A phenylalanine on a strand of the acetyltransferase YpeA marks this binding site, with helices and loops around it supplying hydrophobic patches and scattered charges.

Target sequence: MERFFRQFDEVSFCEWQDAKCLRGVLIQKTTTAYLAFDVAGEIVGAVLGGMLGSRGTINHLAVSPRYRSQGVGQRLVEAASSDMKRVGVLRMFLFVDDANLAGKRFWTAQGFCEPHGERTFERDL

Starting binder, a 65-residue minibinder: PIYILEIVIYREDDGLKFELVPNELPEDPEEREKLFKAIYKQLIENGFDPDDALEIAIKVFKKLN

Backbone model:
Amino acid sequence: MERFFRQFDEVSFCEWQDAKCLRGVLIQKTTTAYLAFDVAGEIVGAVLGGMLGSRGTINHLAVSPRYRSQGVGQRLVEAASSDMKRVGVLRMFLFVDDANLAGKRFWTAQGFCEPHGERTFERDL
Amino acid sequence: PIYILEIVIYREDDGLKFELVPNELPEDPEEREKLFKAIYKQLIENGFDPDDALEIAIKVFKKLN
């Protein structure tokens, strides 16, 4: 999973994260993770999301370049969204780099919109 | 076709365990076995512990039988 994500700059993954860190995230009960495989068993996509009460996030989404524009990303997002909805999540959010126009178009097509009048505050731990 | 599986990882008394929950599987038993072997190989190549990958493979195989 970690090695797969490192291949795709346009879909963010923390390149300095290691397998132990990823396992630590995946064991959280608030985590949802899906993988997409082709008929040869190759991993061609992945999504990792998180949940906090009625709010959910997509932290990482990656689709192999060979399978882009074939609905794989949409199916991964639908799987994660359905999982979150089932357990009571009402709203999802995510972050898209300002320069990532393809990402903005993809998320708009999935029904996401840019909110108004809000600012993001961050702090490293 | 593309197959999508959920990964569920949880802690038990004797360590970490995980489960793959497939949304859709091939109807052909030969294709199911081929997919099973391919999933196991991919998990190992992407840094999953061999024991965890084997346990997932066994659960998928039992589901097919």
């Amino acid at each position: 999973m970690e090695r797969f994500f490192r291949q795709f700059d346009e879909v963010s993954f923390c390149e300095w994260q290691d397998a132990k860190c990823l396992r630590g995230v995946l064991i959280q009960k608030t985590t949802t993770a899906y993988l997409a495989f082709d008929v040869a068993g190759e991993i061609v996509g992945a999504v990792l999301g998180g949940m906090l009460g009625s709010r959910g996030t997509i932290n990482h989404l990656a689709v192999s370049p060979r399978y882009r524009s074939q609905g794989v990303g949409q199916r991964l997002v639908e799987a994660a969204s359905s999982d979150m909805k089932r357990v009571g999540v009402l709203r999802m959010f995510l972050f898209v780099d300002d320069a990532n126009l393809a990402g903005k178009r993809f998320w708009t097509a999935q029904g996401f919109c840019e909110p108004h009048g809000e600012r993001t505050f961050e702090r490293d731990l | 076709p593309i197959y999508i599986l959920e990964i569920v990882i949880y802690r038990e008394d004797d360590g970490l365990k995980f489960e793959l929950v497939p949304n859709e599987l091939p109807e052909d038993p030969e294709e199911r076995e081929k997919l099973f072997k391919a999933i196991y190989k991919q998990l190992i190549e992407n840094g999953f512990d061999p024991d965890d990958a084997l346990e997932i493979a066994i659960k998928v195989f039992k589901k097919l039988n």

All structures here, and all verdicts on whether binding strengthens, weakens or holds, come from computation rather than measurement.

The binder's first strand pairs with the target strand running from Ala33 to that phenylalanine, Phe37. The binder's first helix lies against the target's Gly41–Ile43 loop and N-terminus. Each design is compared with the reference, the best design up to that point, and all swaps are in the binder.

## Design 1

I2E/E6M/I9W is predicted to be neutral. Binder Ile2 fills a largely hydrophobic site around target Ala36, Val44 and Tyr67, whereas glutamate only grazes Asp38 and Val39. Met6 ends a like-charge approach to target Asp83, and Trp9 gives up most of the contact with target Leu26 and Ile27. The pose shifts and the binder's helix gains hydrogen bonds, so gains and losses may cancel. The starting design remains the reference.

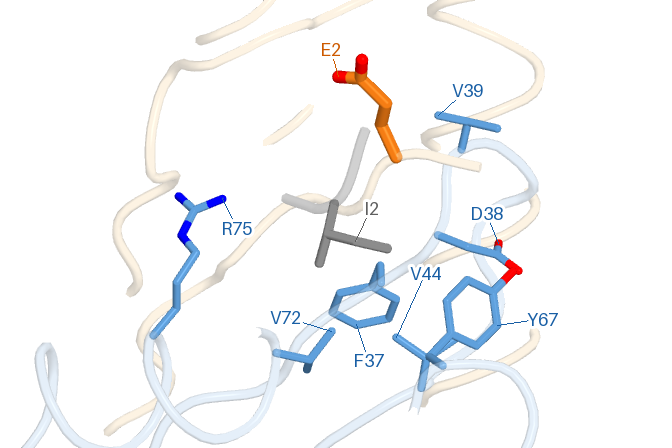
I2E near target Asp38, Val39 and Tyr67, with the old side chain gray, the new one orange and target residues blue. Throughout, dashed lines are the polar contacts of just the one model drawn; the discussion ignores those that don't recur across predictions.

## Design 2

Q42E leaves predicted binding essentially unchanged. The glutamate still rests against target Phe37 and Ile43 but lacks the glutamine's hydrogen bond to target Glu42, suggesting that this bond contributes little. The swap is not kept.

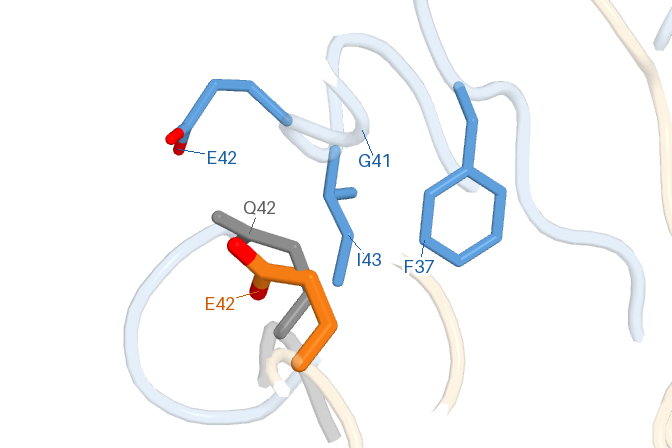
Q42E with target Phe37, Gly41, Glu42 and Ile43.

## Design 3

L16E is predicted to improve binding. On the binder's second strand, leucine touches target Ile27; glutamate retains that contact and adds a salt bridge to target Arg23. Pairing a charge at the edge of a hydrophobic patch probably explains the gain. This becomes the reference.

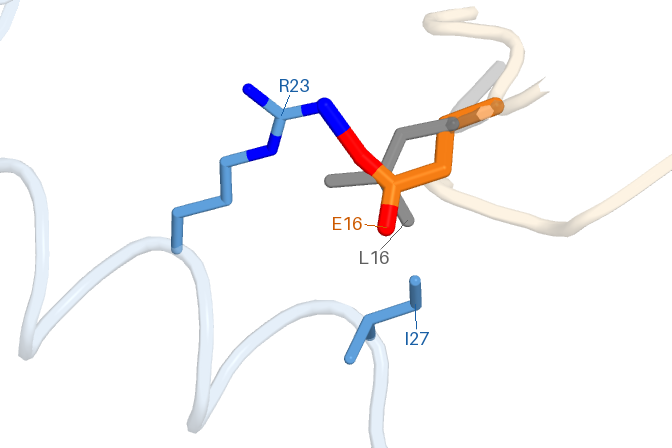
L16E with target Arg23 and Ile27.

## Design 4

With I9M, the modelled interface improves. Methionine keeps the isoleucine's contacts with target Leu26 and Ile27 and also reaches Arg23. A longer, unbranched side chain seems to follow this helical surface better, and the swap is carried forward.

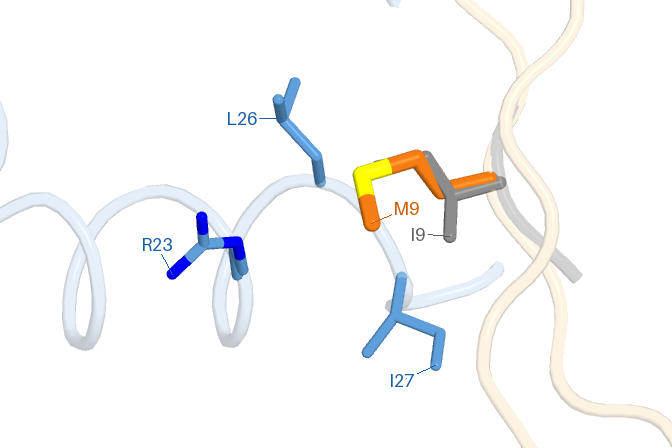
I9M with target Arg23, Leu26 and Ile27.

## Design 5

I7L/A38G/Q42S/E45K is a better predicted binder. Leu7 preserves the isoleucine's strand pairing and hydrophobic contacts, while Gly38 only brushes the target loop. Ser42 leaves target Phe37 but hydrogen-bonds to the backbone of Gly41, and Lys45 forms a salt bridge with target Glu42. These polar contacts are plausible contributors, though no swap is tested alone. All four enter the reference.

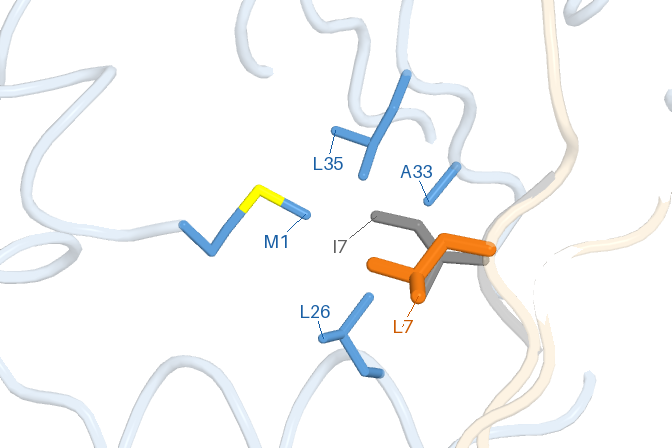
I7L with target Met1, Leu26, Ala33 and Leu35.

## Design 6

I2M/I4V/L20F/K34A is predicted to impair binding severely, and the complex cannot be modelled with confidence. In the reference, binder Ile2 and Ile4 cover a surface including target Tyr34, Tyr67, Val72 and Leu76, while Leu20 meets target Phe37 and Lys34 meets target Ala40. Reshaping these contacts together may spoil the fit, but the cause cannot be assigned. The reference stands.

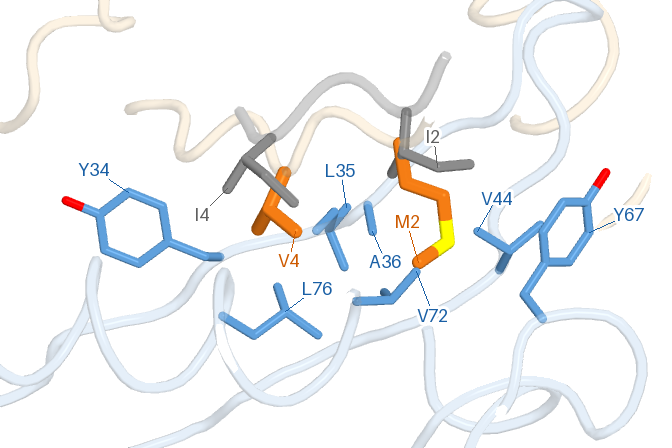
I2M/I4V, with the variant laid onto the earlier pose, near target Tyr34, Tyr67, Val72 and Leu76.

## Design 7

The modelled interface deteriorates sharply with R11L/L20D/K45E/N46L. Asp20 abandons target Phe37, and Glu45 forfeits the salt bridge to target Glu42. Leu11 loses a faint contact, while Leu46 settles against target Met1 and Ile43. The two new acids are the likelier culprits, since each removes a complementary pairing. Nothing is kept.

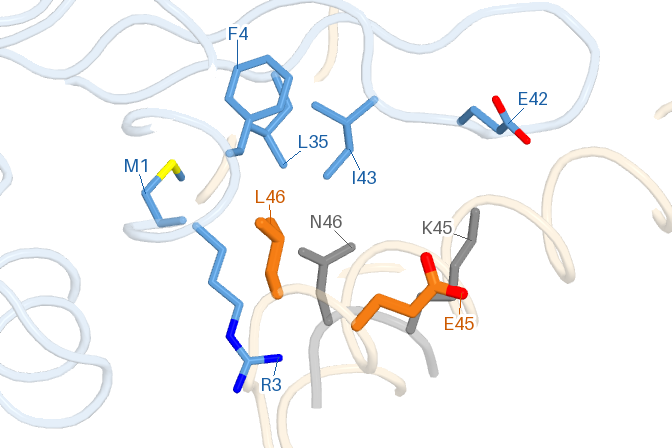
N46L and K45E with target Met1, Arg3, Glu42 and Ile43.

## Design 8

E6K/N23L is predicted to stabilize the complex. Binder Glu6 sits close to target Asp83; lysine turns that like-charge pair into a salt bridge while staying against target Tyr34. Binder loop position 23, previously without a steady contact, now lays leucine on the same tyrosine. Either swap could account for the gain, and both are adopted.

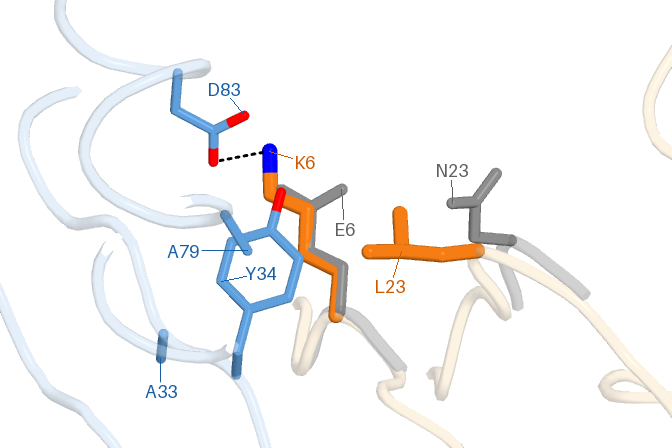
E6K/N23L with target Ala33, Tyr34, Ala79 and Asp83.

## Design 9

K6N/L7M/K45H is a far poorer predicted binder, with no reliable placement on the target. Asparagine and histidine replace the lysines that pair with target Asp83 and Glu42, and methionine replaces the leucine against target Leu26 and Ala33. Losing both positive charges is a plausible but unproven cause. The swaps are discarded.

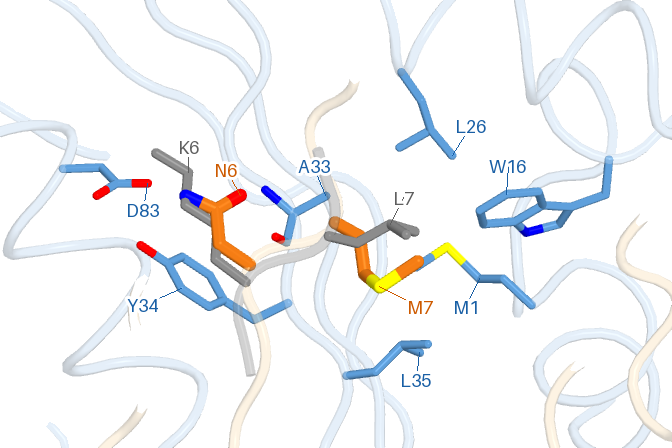
L7M and K6N with target Leu26, Ala33, Tyr34 and Asp83.

## Design 10

L5F/K6R is predicted to be deleterious. Like leucine, Phe5 pairs with the backbone of target Leu35 and lies against Phe37; like lysine, Arg6 contacts target Tyr34 and Asp83. The contacts do not explain the decline, and the reference is retained.

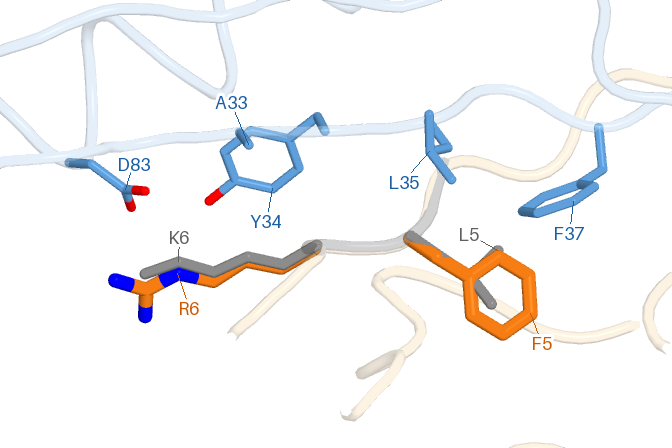
L5F/K6R with target Tyr34, Leu35, Phe37 and Asp83.

## Design 11

R11L/L20E is predicted to destabilize the complex greatly. Neither new residue holds a target contact. Arg11 had little to lose, but Leu20's contact with target Phe37 disappears, as do the links from binder Glu16 to target Arg23 and binder Leu23 to target Tyr34. A charge at position 20 may unsettle the wider interface. Neither swap is kept.

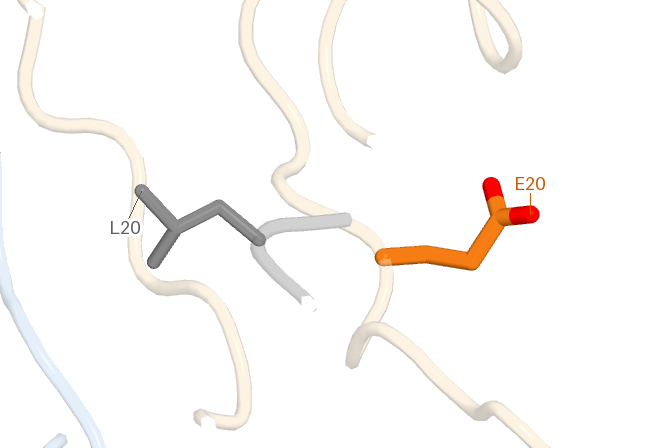
L20E, with the old binder laid onto the new pose and no target residue close enough to draw.

## Design 12

L20R alone is predicted to impair binding severely. Arginine leaves target Phe37 and only skims Tyr34, and binder Glu16 and Leu23 again lose their partners. Together with the aspartate and glutamate designs, this suggests that position 20 accepts neither charge, perhaps because leucine also supports the binder's fold. Leu20 stays.

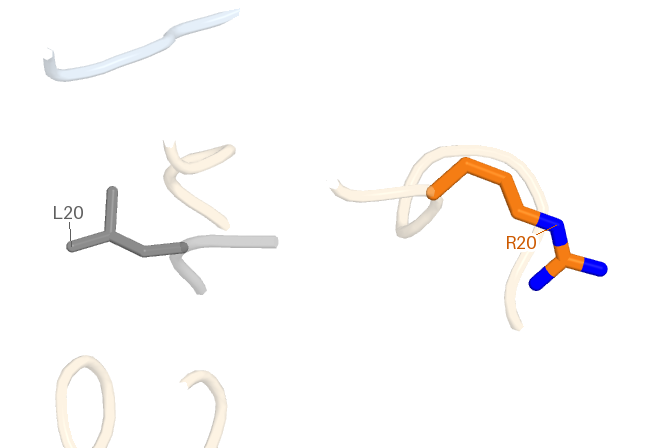
L20R, with the old binder laid onto the new pose and no target residue near enough to show.

## Design 13

P1S/L5M/N46Q is predicted to be beneficial. Ser1 touches the target more lightly than proline, and Met5 preserves the contacts with target Leu35 and Phe37. Gln46 trades a hydrogen bond to the backbone of target Met1 for one to that of Phe4, and nestles against Phe4 and Ile43. Its extra reach may help, although the three swaps are not separated. This becomes the reference.

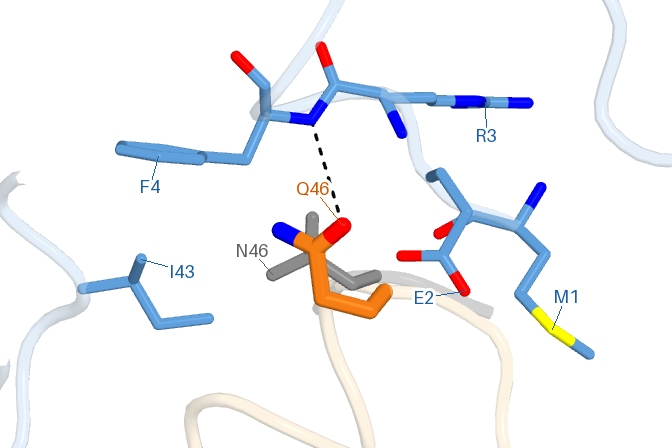
N46Q with target Met1, Arg3, Phe4 and Ile43.

## Design 14

With K6M/M9V/F18Q/Q46R, the modelled interface deteriorates greatly and the binder adopts a different pose. Met6 loses the salt bridge to target Asp83, Val9 leaves the target's Arg23–Ile27 patch, and Gln18 lacks the phenylalanine's contact with Arg23. Arg46 finds hydrogen bonds to target Gln7 and the Ile43 backbone, apparently without compensating. The reference holds.

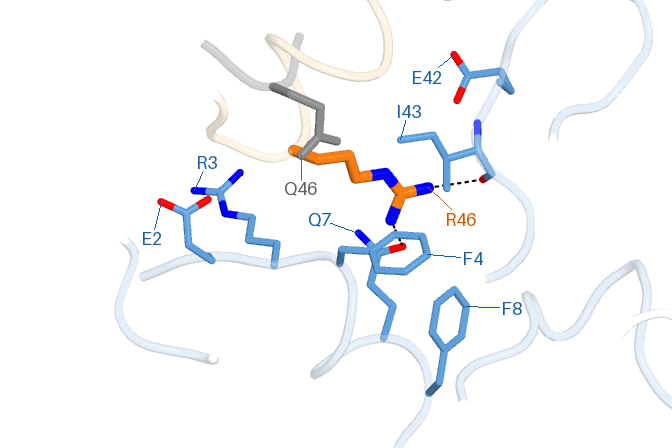
Q46R with target Phe4, Gln7 and Ile43.

## Design 15

K34I makes no appreciable difference to predicted binding. Lysine rests on target Ala40, while isoleucine only brushes Val39 and Ala40. This helix position appears peripheral, and the lysine is retained.

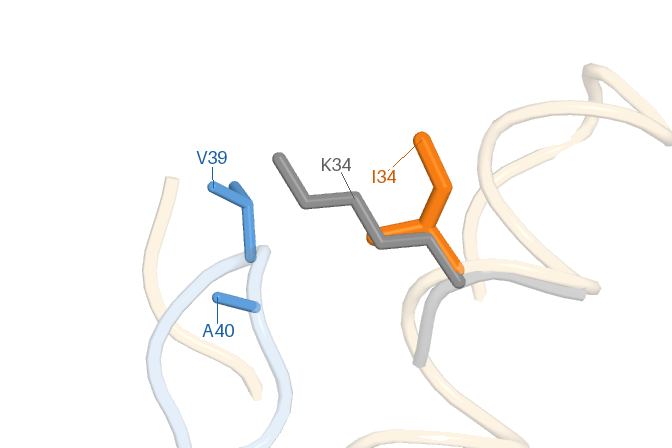
K34I with target Val39 and Ala40.

## Design 16

I2L/F18Q/K45E is a much poorer predicted binder. Leu2 keeps its contacts with target Asp38, Tyr67 and Val72 but loses a backbone hydrogen bond with Arg75. Gln18 leaves target Arg23, and Glu45 faces target Glu42 with a like charge where lysine makes a salt bridge. Each could contribute, and none is kept.

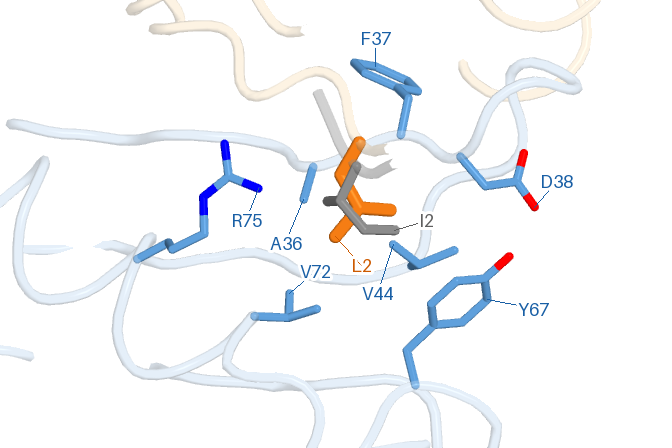
I2L with target Asp38, Tyr67, Val72 and Arg75.

## Design 17

F18Q by itself is predicted to be strongly deleterious. Phenylalanine lies against target Arg23, whereas glutamine makes no lasting target contact. The ring may cover the arginine's aliphatic stem, brace the binder's core, or both. This swap could suffice to explain designs 14 and 16, so their other swaps remain unjudged. Phe18 stays.

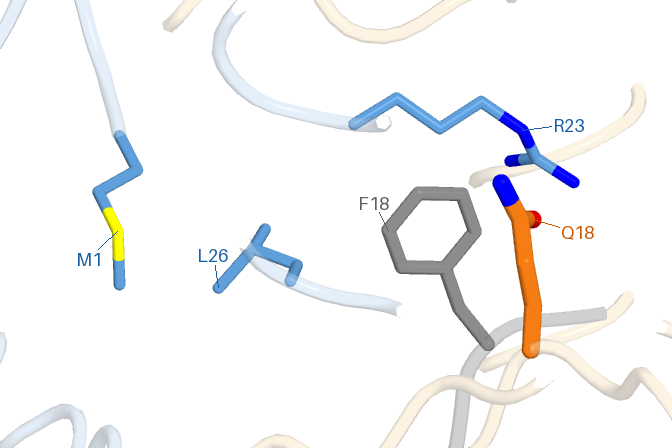
F18Q with target Met1, Arg23 and Leu26.

## Design 18

L7F/L20V is predicted to destabilize the complex severely. Phe7 keeps the leucine's contacts and adds target Leu35, but the shorter Val20 scarcely reaches target Phe37. Binder Phe18 also loses target Arg23. Crowding at position 7 or a gap at position 20 could be responsible. The reference is unchanged.

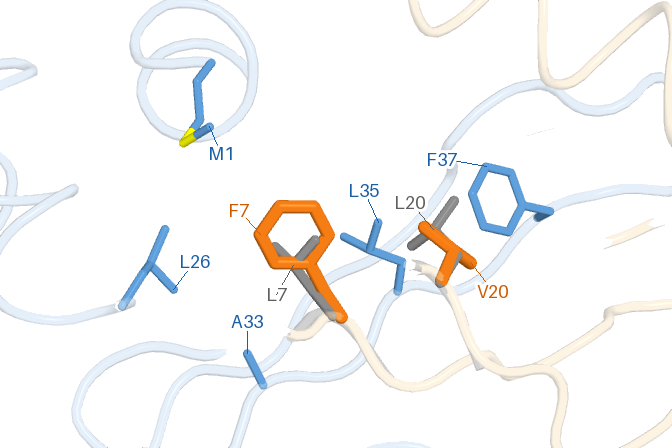
L7F/L20V with target Leu26, Ala33, Leu35 and Phe37.

## Design 19

M5W is predicted to impair binding greatly. Tryptophan retains the pairing with target Leu35 and the contact with Phe37, yet binder Phe18, Leu20 and Lys34 all lose their target contacts. The bulky ring probably displaces its neighbours, consistent with the milder decline in the Phe5 design. Met5 stays.

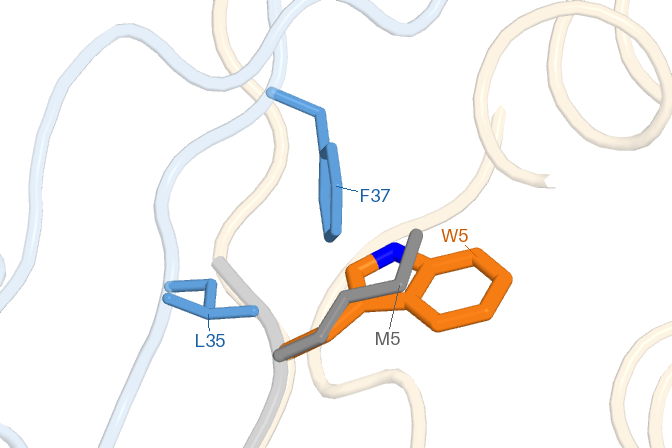
M5W with target Leu35 and Phe37.

## The resulting binder

Design 13 is the best overall, a far better predicted binder than the start, with a confidently modelled interface. It carries P1S/L5M/E6K/I7L/I9M/L16E/N23L/A38G/Q42S/E45K/N46Q.

Final sequence: SIYIMKLVMYREDDGEKFELVPLELPEDPEEREKLFKGIYKSLIKQGFDPDDALEIAIKVFKKLN

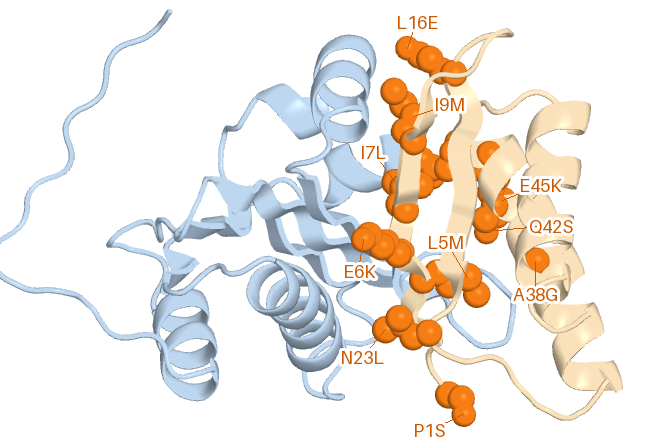
The final complex, with the target pale blue, the binder pale orange and side chains that differ from the start as orange spheres.

## What the target wants

The predictions favor a binder strand whose positions 3, 5 and 7 pair with the backbone of target Phe37, Leu35 and Ala33. Around target Phe37, they favor methionine or leucine at binder position 5, leucine at 20 and the unchanged Ile39. Binder Ile2 and Ile4 cover the target surface from Tyr34 to Tyr67, Val72 and Leu76. The target's Arg23–Ile27 patch is best served by methionine at 9, glutamate at 16 and phenylalanine at 18, each supported by a single swap.

Combined swaps give less direct support to lysine at binder position 6 for target Asp83, lysine at 45 for target Glu42, and leucine at 23 for target Tyr34. The same holds for serine at 42 and glutamine at 46, which hydrogen-bond to the target backbone.

The predictions argue most clearly against tryptophan at binder position 5, a charge at 20 and glutamine at 18. Acids facing target Asp83 or Glu42 also look best avoided.